Ranking nanobody variants against Exosporium leader peptide

The target is Exosporium leader peptide: MGVFLDMRTSENSGSVGAPGLPLSESPEPFGVIGLQTQGVINPIITFNGTVGVTGELGDTFVVEIVRGFVYDPFFIIYRAEGTVGQNGGAEFHSFTAQDLTAPPALENVYTSFISGVSTAVRTGPEMFYGIAATN

The starting nanobody, numbered sequentially along its chain, is: QVQLVESGGGMVQPGGSLRLSCAASGFTGGIVFESWVRRAPGKGPEWVSTIVTSNGFASYADSVKGRFTISRDNAKNTLYLQMNSLKPEDTALYYCARSWRGGYGLDYEHWGQGTQVTVSS

All structures and outcomes here are computed predictions, plausible but untested by experiment.

The first design mutates binder Ala58 to Thr, Trp100 to Ile and Gly102 to Ser. Ala58 has no steady contact, Trp100 grazes target Glu28 and Pro29, and Gly102 grazes that same proline. Put simply, these mutations are predicted to make the binder stick far more tightly, and this design becomes the template for further changes. Ile100 now rests against target Leu21, while Thr58 and Ser102 make no lasting contact. The new hydrophobic pairing may explain the gain, but no mutation is tested alone.

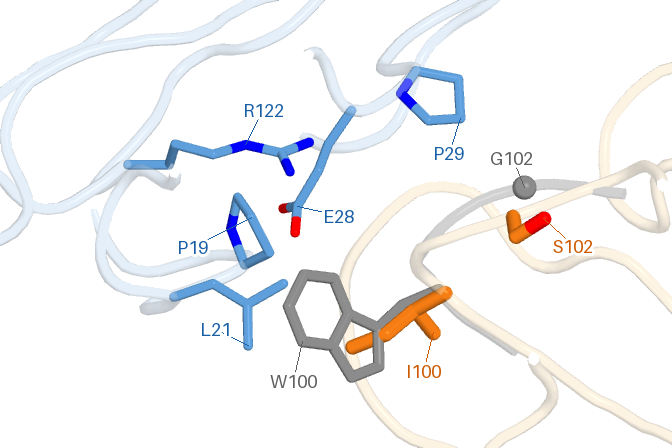
Trp100 to Ile and Gly102 to Ser, old side chains gray and new ones orange, with target Leu21, Glu28 and Pro29 in blue. These views use one predicted model apiece and draw its polar contacts as dashes; the description keeps to bonds found in a majority of the models.

Next, binder Phe57 is mutated to Val. Its ring, in CDR2, lies across target Val32, Ile33, Gly34, Phe69 and Val109. The predicted call: far worse, so the template stays. No reliable bound arrangement emerges, probably because valine, though hydrophobic, is too small to cover this broad patch.

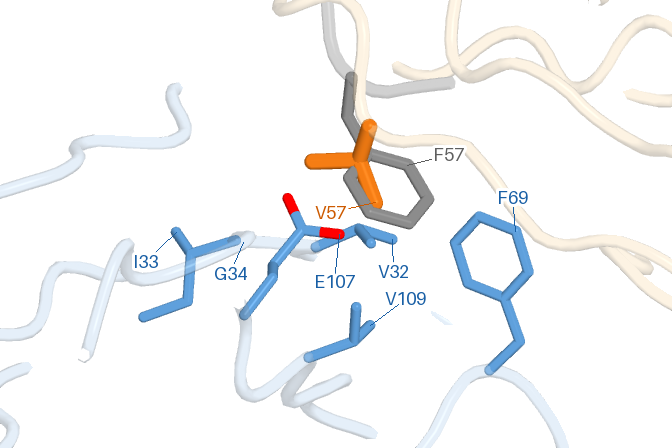
Phe57 to Val, with target Val32, Ile33, Gly34, Phe69 and Val109.

Binder Arg101 to Lys and Gly103 to Leu alter CDR3, where the arginine leans on target Glu28 and the glycine brushes target Phe69. Under these mutations, predicted binding is far worse. The binder cannot be placed with confidence. Lysine keeps the charge, so arginine's shape or glycine's compactness may matter.

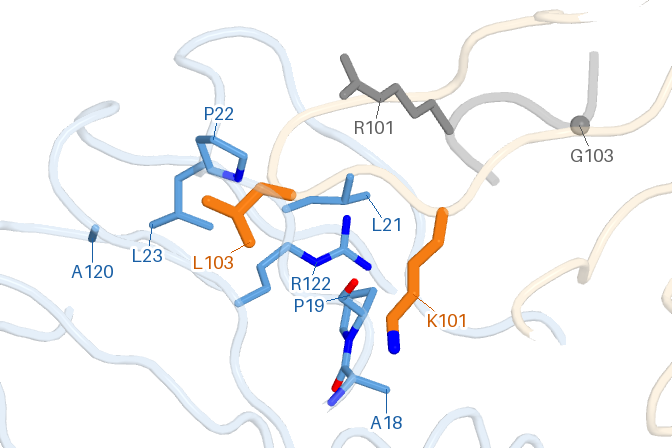
Arg101 to Lys and Gly103 to Leu, overlaid on the template's pose, with target Pro19, Leu21 and Leu23.

Another design mutates binder Gly29 to Val and Tyr104 to Phe. Gly29 skims target Ala18 and Pro19, while Tyr104 sits against target Phe69 and Val70. In short, the pair is expected to make the binder stick far less tightly. Its position becomes uncertain, and either the added branching or the missing hydroxyl could be responsible.

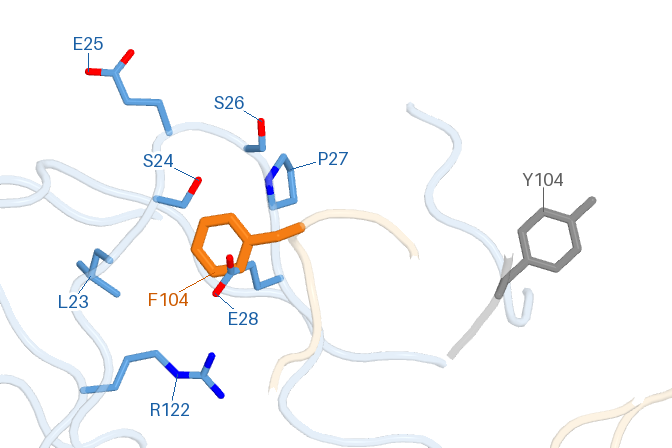
Tyr104 to Phe, overlaid on the template's pose, with target Leu23 through Glu28.

Binder Phe33 to Gln and Arg101 to Trp replace a ring touching target Pro29 and Phe69, and the partner of target Glu28. The computed call: far worse. No dependable complex results. Plausibly, polar glutamine suits the nonpolar patch poorly, and tryptophan offers the glutamate no positive charge.

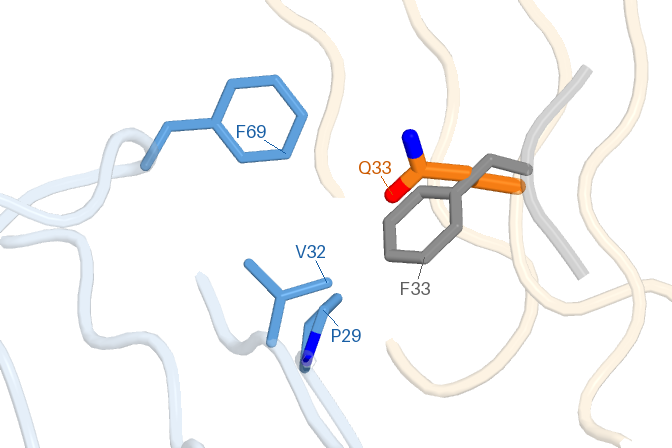
Phe33 to Gln, overlaid on the template's pose, with target Pro29, Val32 and Phe69.

Binder Asn55, which hydrogen-bonds to the backbone of target Thr9 and Val32, is mutated to Trp. Under this mutation, modelled binding is far worse. The binder finds no clear placement, suggesting that a bulky ring cannot replace a small amide against these strands.

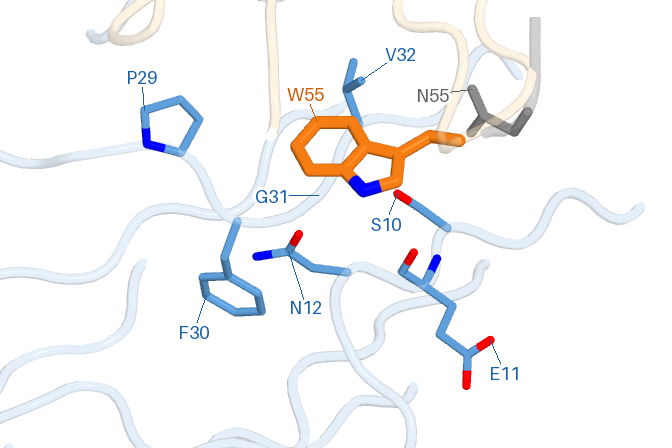
Asn55 to Trp, with target Ser10 through Asn12 and Pro29 through Val32.

Binder Asn55 to Trp is then combined with Ile31 to His and Val52 to Ile. Besides the asparagine's bonds, this involves Val52, which touches target Val32, and Ile31, which meets target Phe30 and Gly31 and makes a backbone hydrogen bond to target Asn12. Put simply, the binder is predicted to stick far less tightly. Its placement is again unresolved, and Trp55 alone could account for that.

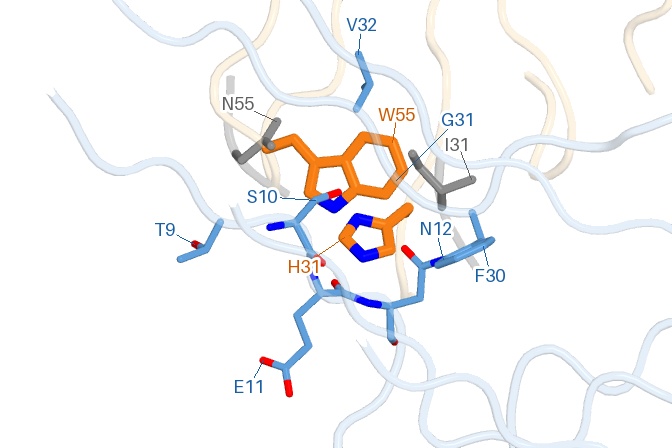
Asn55 to Trp and Ile31 to His, overlaid on the template's pose, with target Thr9, Asn12, Phe30 and Val32.

The next design mutates binder Gly29 to Pro and Ser102 back to Gly. Gly29 only grazes target Ala18 and Pro19, and Ser102 has no steady partner. The predicted call: better, and this becomes the template. The new proline nestles against target Pro19 and Leu21. Binder Ile31 gains contact with target Pro29, which binder Gly102 also brushes. Proline may add nonpolar surface while stiffening CDR1, though the restored glycine could contribute.

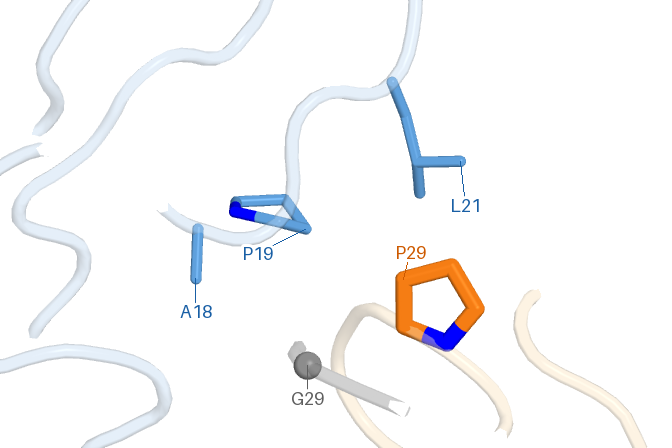
Gly29 to Pro, with target Ala18, Pro19 and Leu21.

Binder Ile31 to Leu, Asn55 to Ile and Gly102 to Leu come together. Ile31 lies along target Pro29, Phe30 and Gly31, Asn55 bonds to the target backbone, and Gly102 skims target Pro29. Under these mutations, expected binding is far worse. No trustworthy arrangement appears. Isoleucine's side chain cannot make asparagine's hydrogen bonds, which is one possible cause.

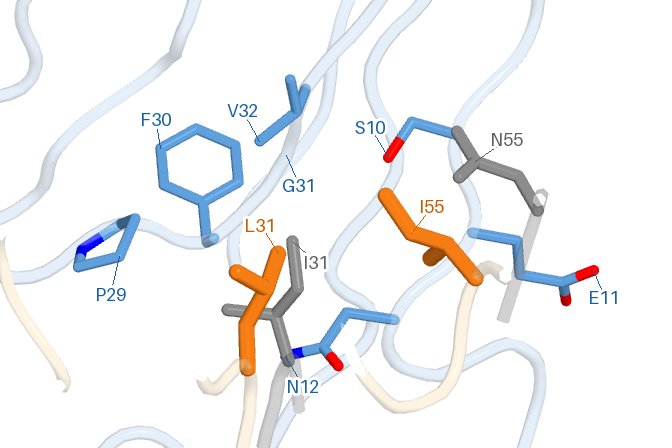
Ile31 to Leu and Asn55 to Ile, with target Asn12 and Pro29 through Val32.

Binder Ser59 to Arg and Gly102 to Lys change a serine resting on target Phe69 and the glycine beside target Pro29. In short, the binder is predicted to hold far less tightly. The complex is poorly defined, perhaps because long, charged side chains fit badly beside these nonpolar residues.

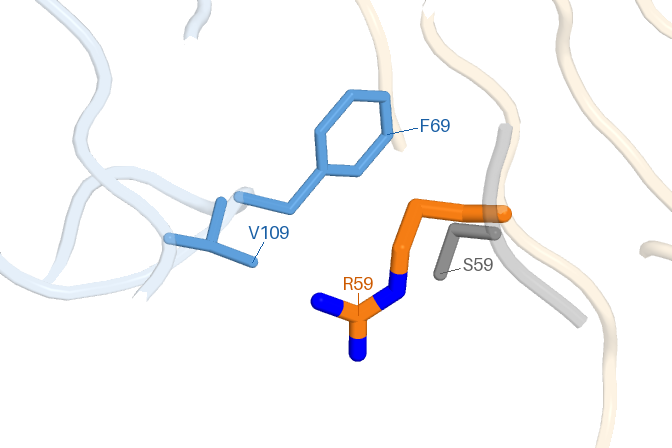
Ser59 to Arg, with target Phe69 and Val109.

Binder Thr53, a CDR2 residue without steady target contact, is mutated to Val. The computed call: better, and Val53 joins the template. Valine makes no lasting contact either, so the contacts do not explain the gain.

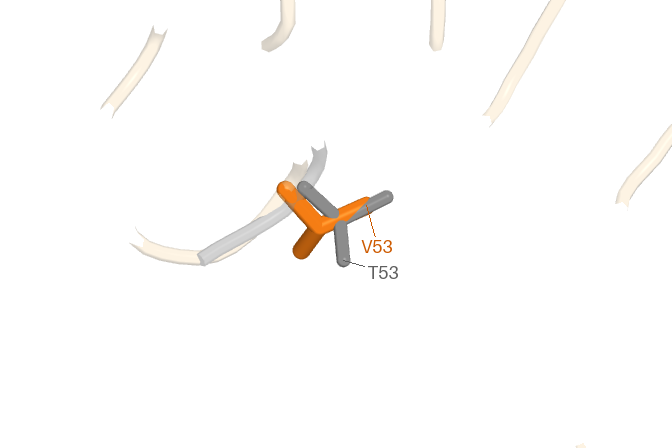
Thr53 to Val, with no target residue close enough to draw.

Binder Ser59 to Tyr, Arg101 to Val and Gly103 to Ser follow. Ser59 touches target Phe69, Gly103 grazes it, and Arg101 forms a salt bridge with target Glu28. Under these mutations, predicted binding is far worse. No convincing placement remains. Valine cannot form the salt bridge, though added bulk at the other positions may also hurt.

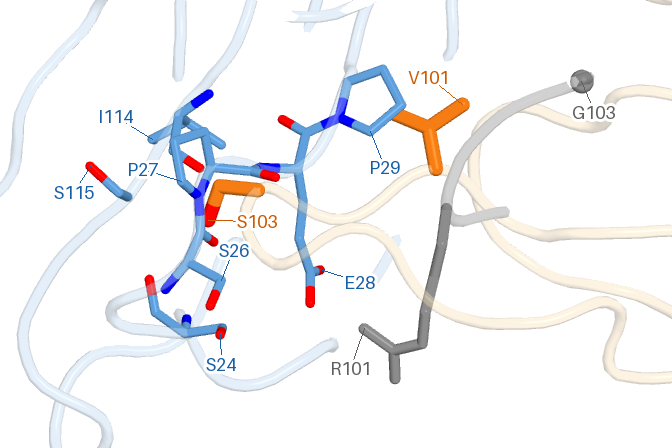
Arg101 to Val and Gly103 to Ser, overlaid on the template's pose, with target Ser26 through Pro29.

Binder Phe57 to Tyr and Ser59 to Phe both change partners of target Phe69, with Phe57 also covering target Val32 through Gly34 and Val109. Put simply, the binder is expected to stick far less tightly. Phe59 still meets target Phe69. Tyr57 keeps target Gly34 and Val109 and hydrogen-bonds to target Glu107, but leaves target Val32, Ile33 and Phe69. The new bond may not repay the lost hydrophobic contact, although Phe59 could share the blame.

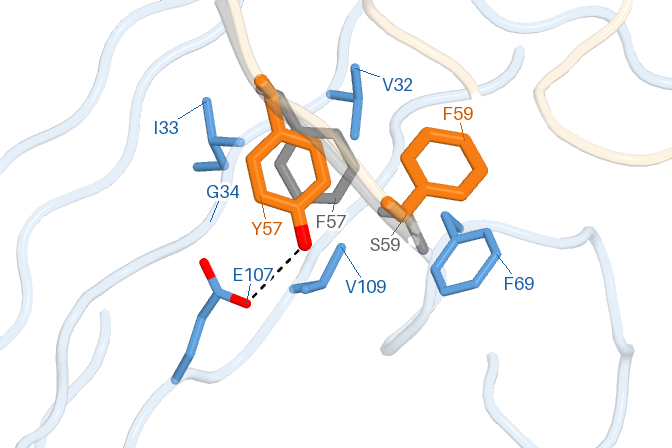
Phe57 to Tyr and Ser59 to Phe, with target Val32, Phe69, Glu107 and Val109.

Another design mutates binder Pro29 to Phe and Ile100 to Thr. Both old residues touch target Leu21, and the proline also meets target Pro19. The predicted call: worse. Phe29 lies against target Ala18 and Pro19, while Thr100 merely brushes target Pro29. Neither holds target Leu21, a likely reason for the decline.

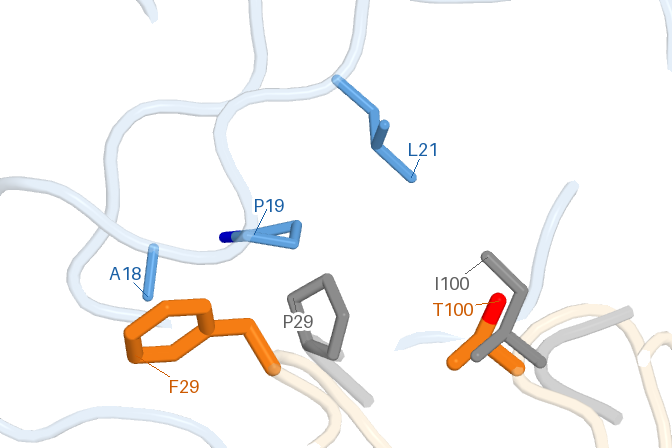
Pro29 to Phe and Ile100 to Thr, with target Ala18, Pro19 and Leu21.

Binder Phe57 to Glu and Arg101 to Thr replace the ring on the target's hydrophobic patch and the salt bridge partner of target Glu28. Under these mutations, modelled binding is far worse. Glu57 hydrogen-bonds to the backbone of target Gly34 but sits near the like charge of target Glu107. Thr101 only grazes target Glu28 and Pro29. Elsewhere, binder Pro29 loses target Leu21, and binder Phe33 and Thr50 lose target Phe69. Repulsion and lost anchoring probably loosen the wider interface.

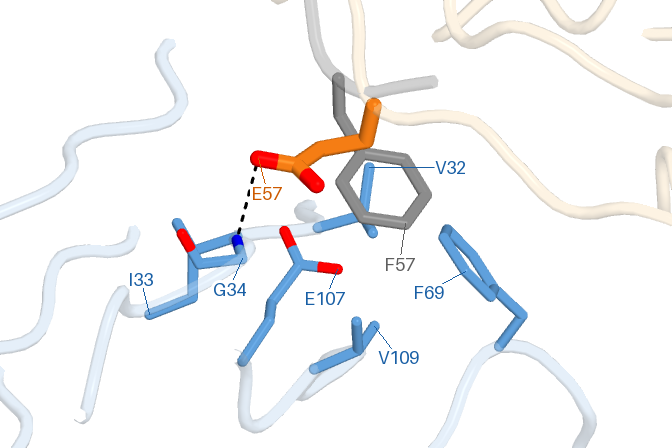
Phe57 to Glu, with target Gly34, Phe69, Glu107 and Val109.

Binder Phe33 to Thr is paired with Gly102 to Arg. Phe33 contacts target Pro29, Val32 and Phe69, and Gly102 skims the same proline. In short, the binder is predicted to stick far less tightly. Its position is uncertain, perhaps because threonine covers too little surface or arginine crowds the interface.

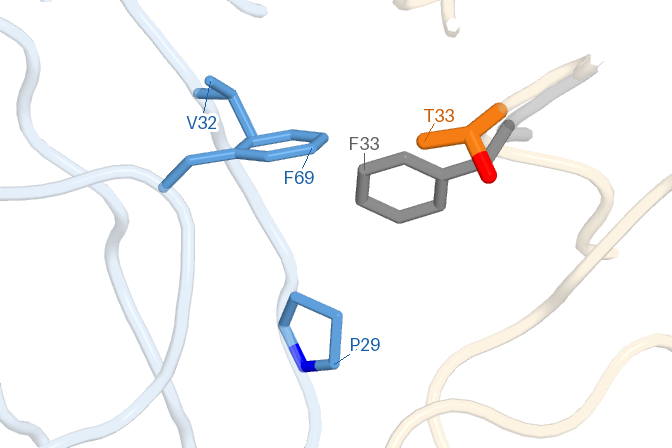
Phe33 to Thr, overlaid on the template's pose, with target Pro29, Val32 and Phe69.

The best design overall carries Gly29 to Pro, Thr53 to Val, Ala58 to Thr and Trp100 to Ile. It ranks far above the start, with a confidently predicted interface. Its sequence is: QVQLVESGGGMVQPGGSLRLSCAASGFTPGIVFESWVRRAPGKGPEWVSTIVVSNGFTSYADSVKGRFTISRDNAKNTLYLQMNSLKPEDTALYYCARSIRGGYGLDYEHWGQGTQVTVSS

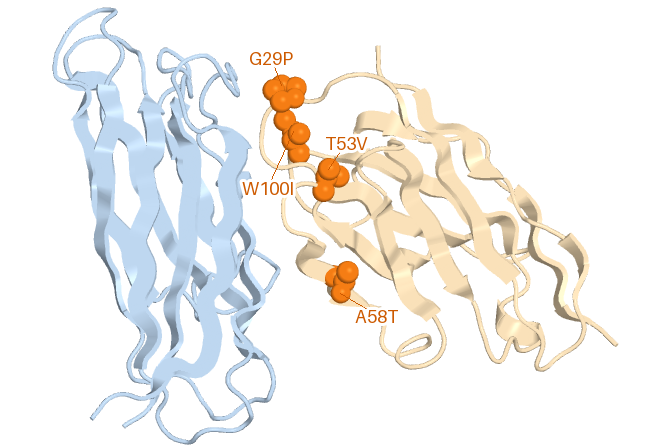
The final complex, target pale blue and binder pale orange, with side chains that differ from the start as orange spheres.

The predictions favor a binder that covers the hydrophobic surface around target Val32 and Phe69. Binder position 57 calls for a large, wholly nonpolar ring, supported by aromatic Phe33 and Tyr104, aliphatic Ile31 and Val52, and small Thr50 and Ser59. Compact, nonpolar Pro29 and Ile100 on the binder hold target Leu21. The favored polar anchors are binder Asn55, a small amide bonding to the target backbone, and Arg101, a positive charge facing target Glu28. Valine is preferred over threonine at binder position 53, for reasons the contacts leave open.

The predictions argue against shrinking binder Phe57 or putting a bulky ring in place of Asn55. Less certainly, because these mutations come in combinations, they disfavor polar groups at binder positions 33 and 57, replacing Arg101, and large side chains at 59, 102 and 103.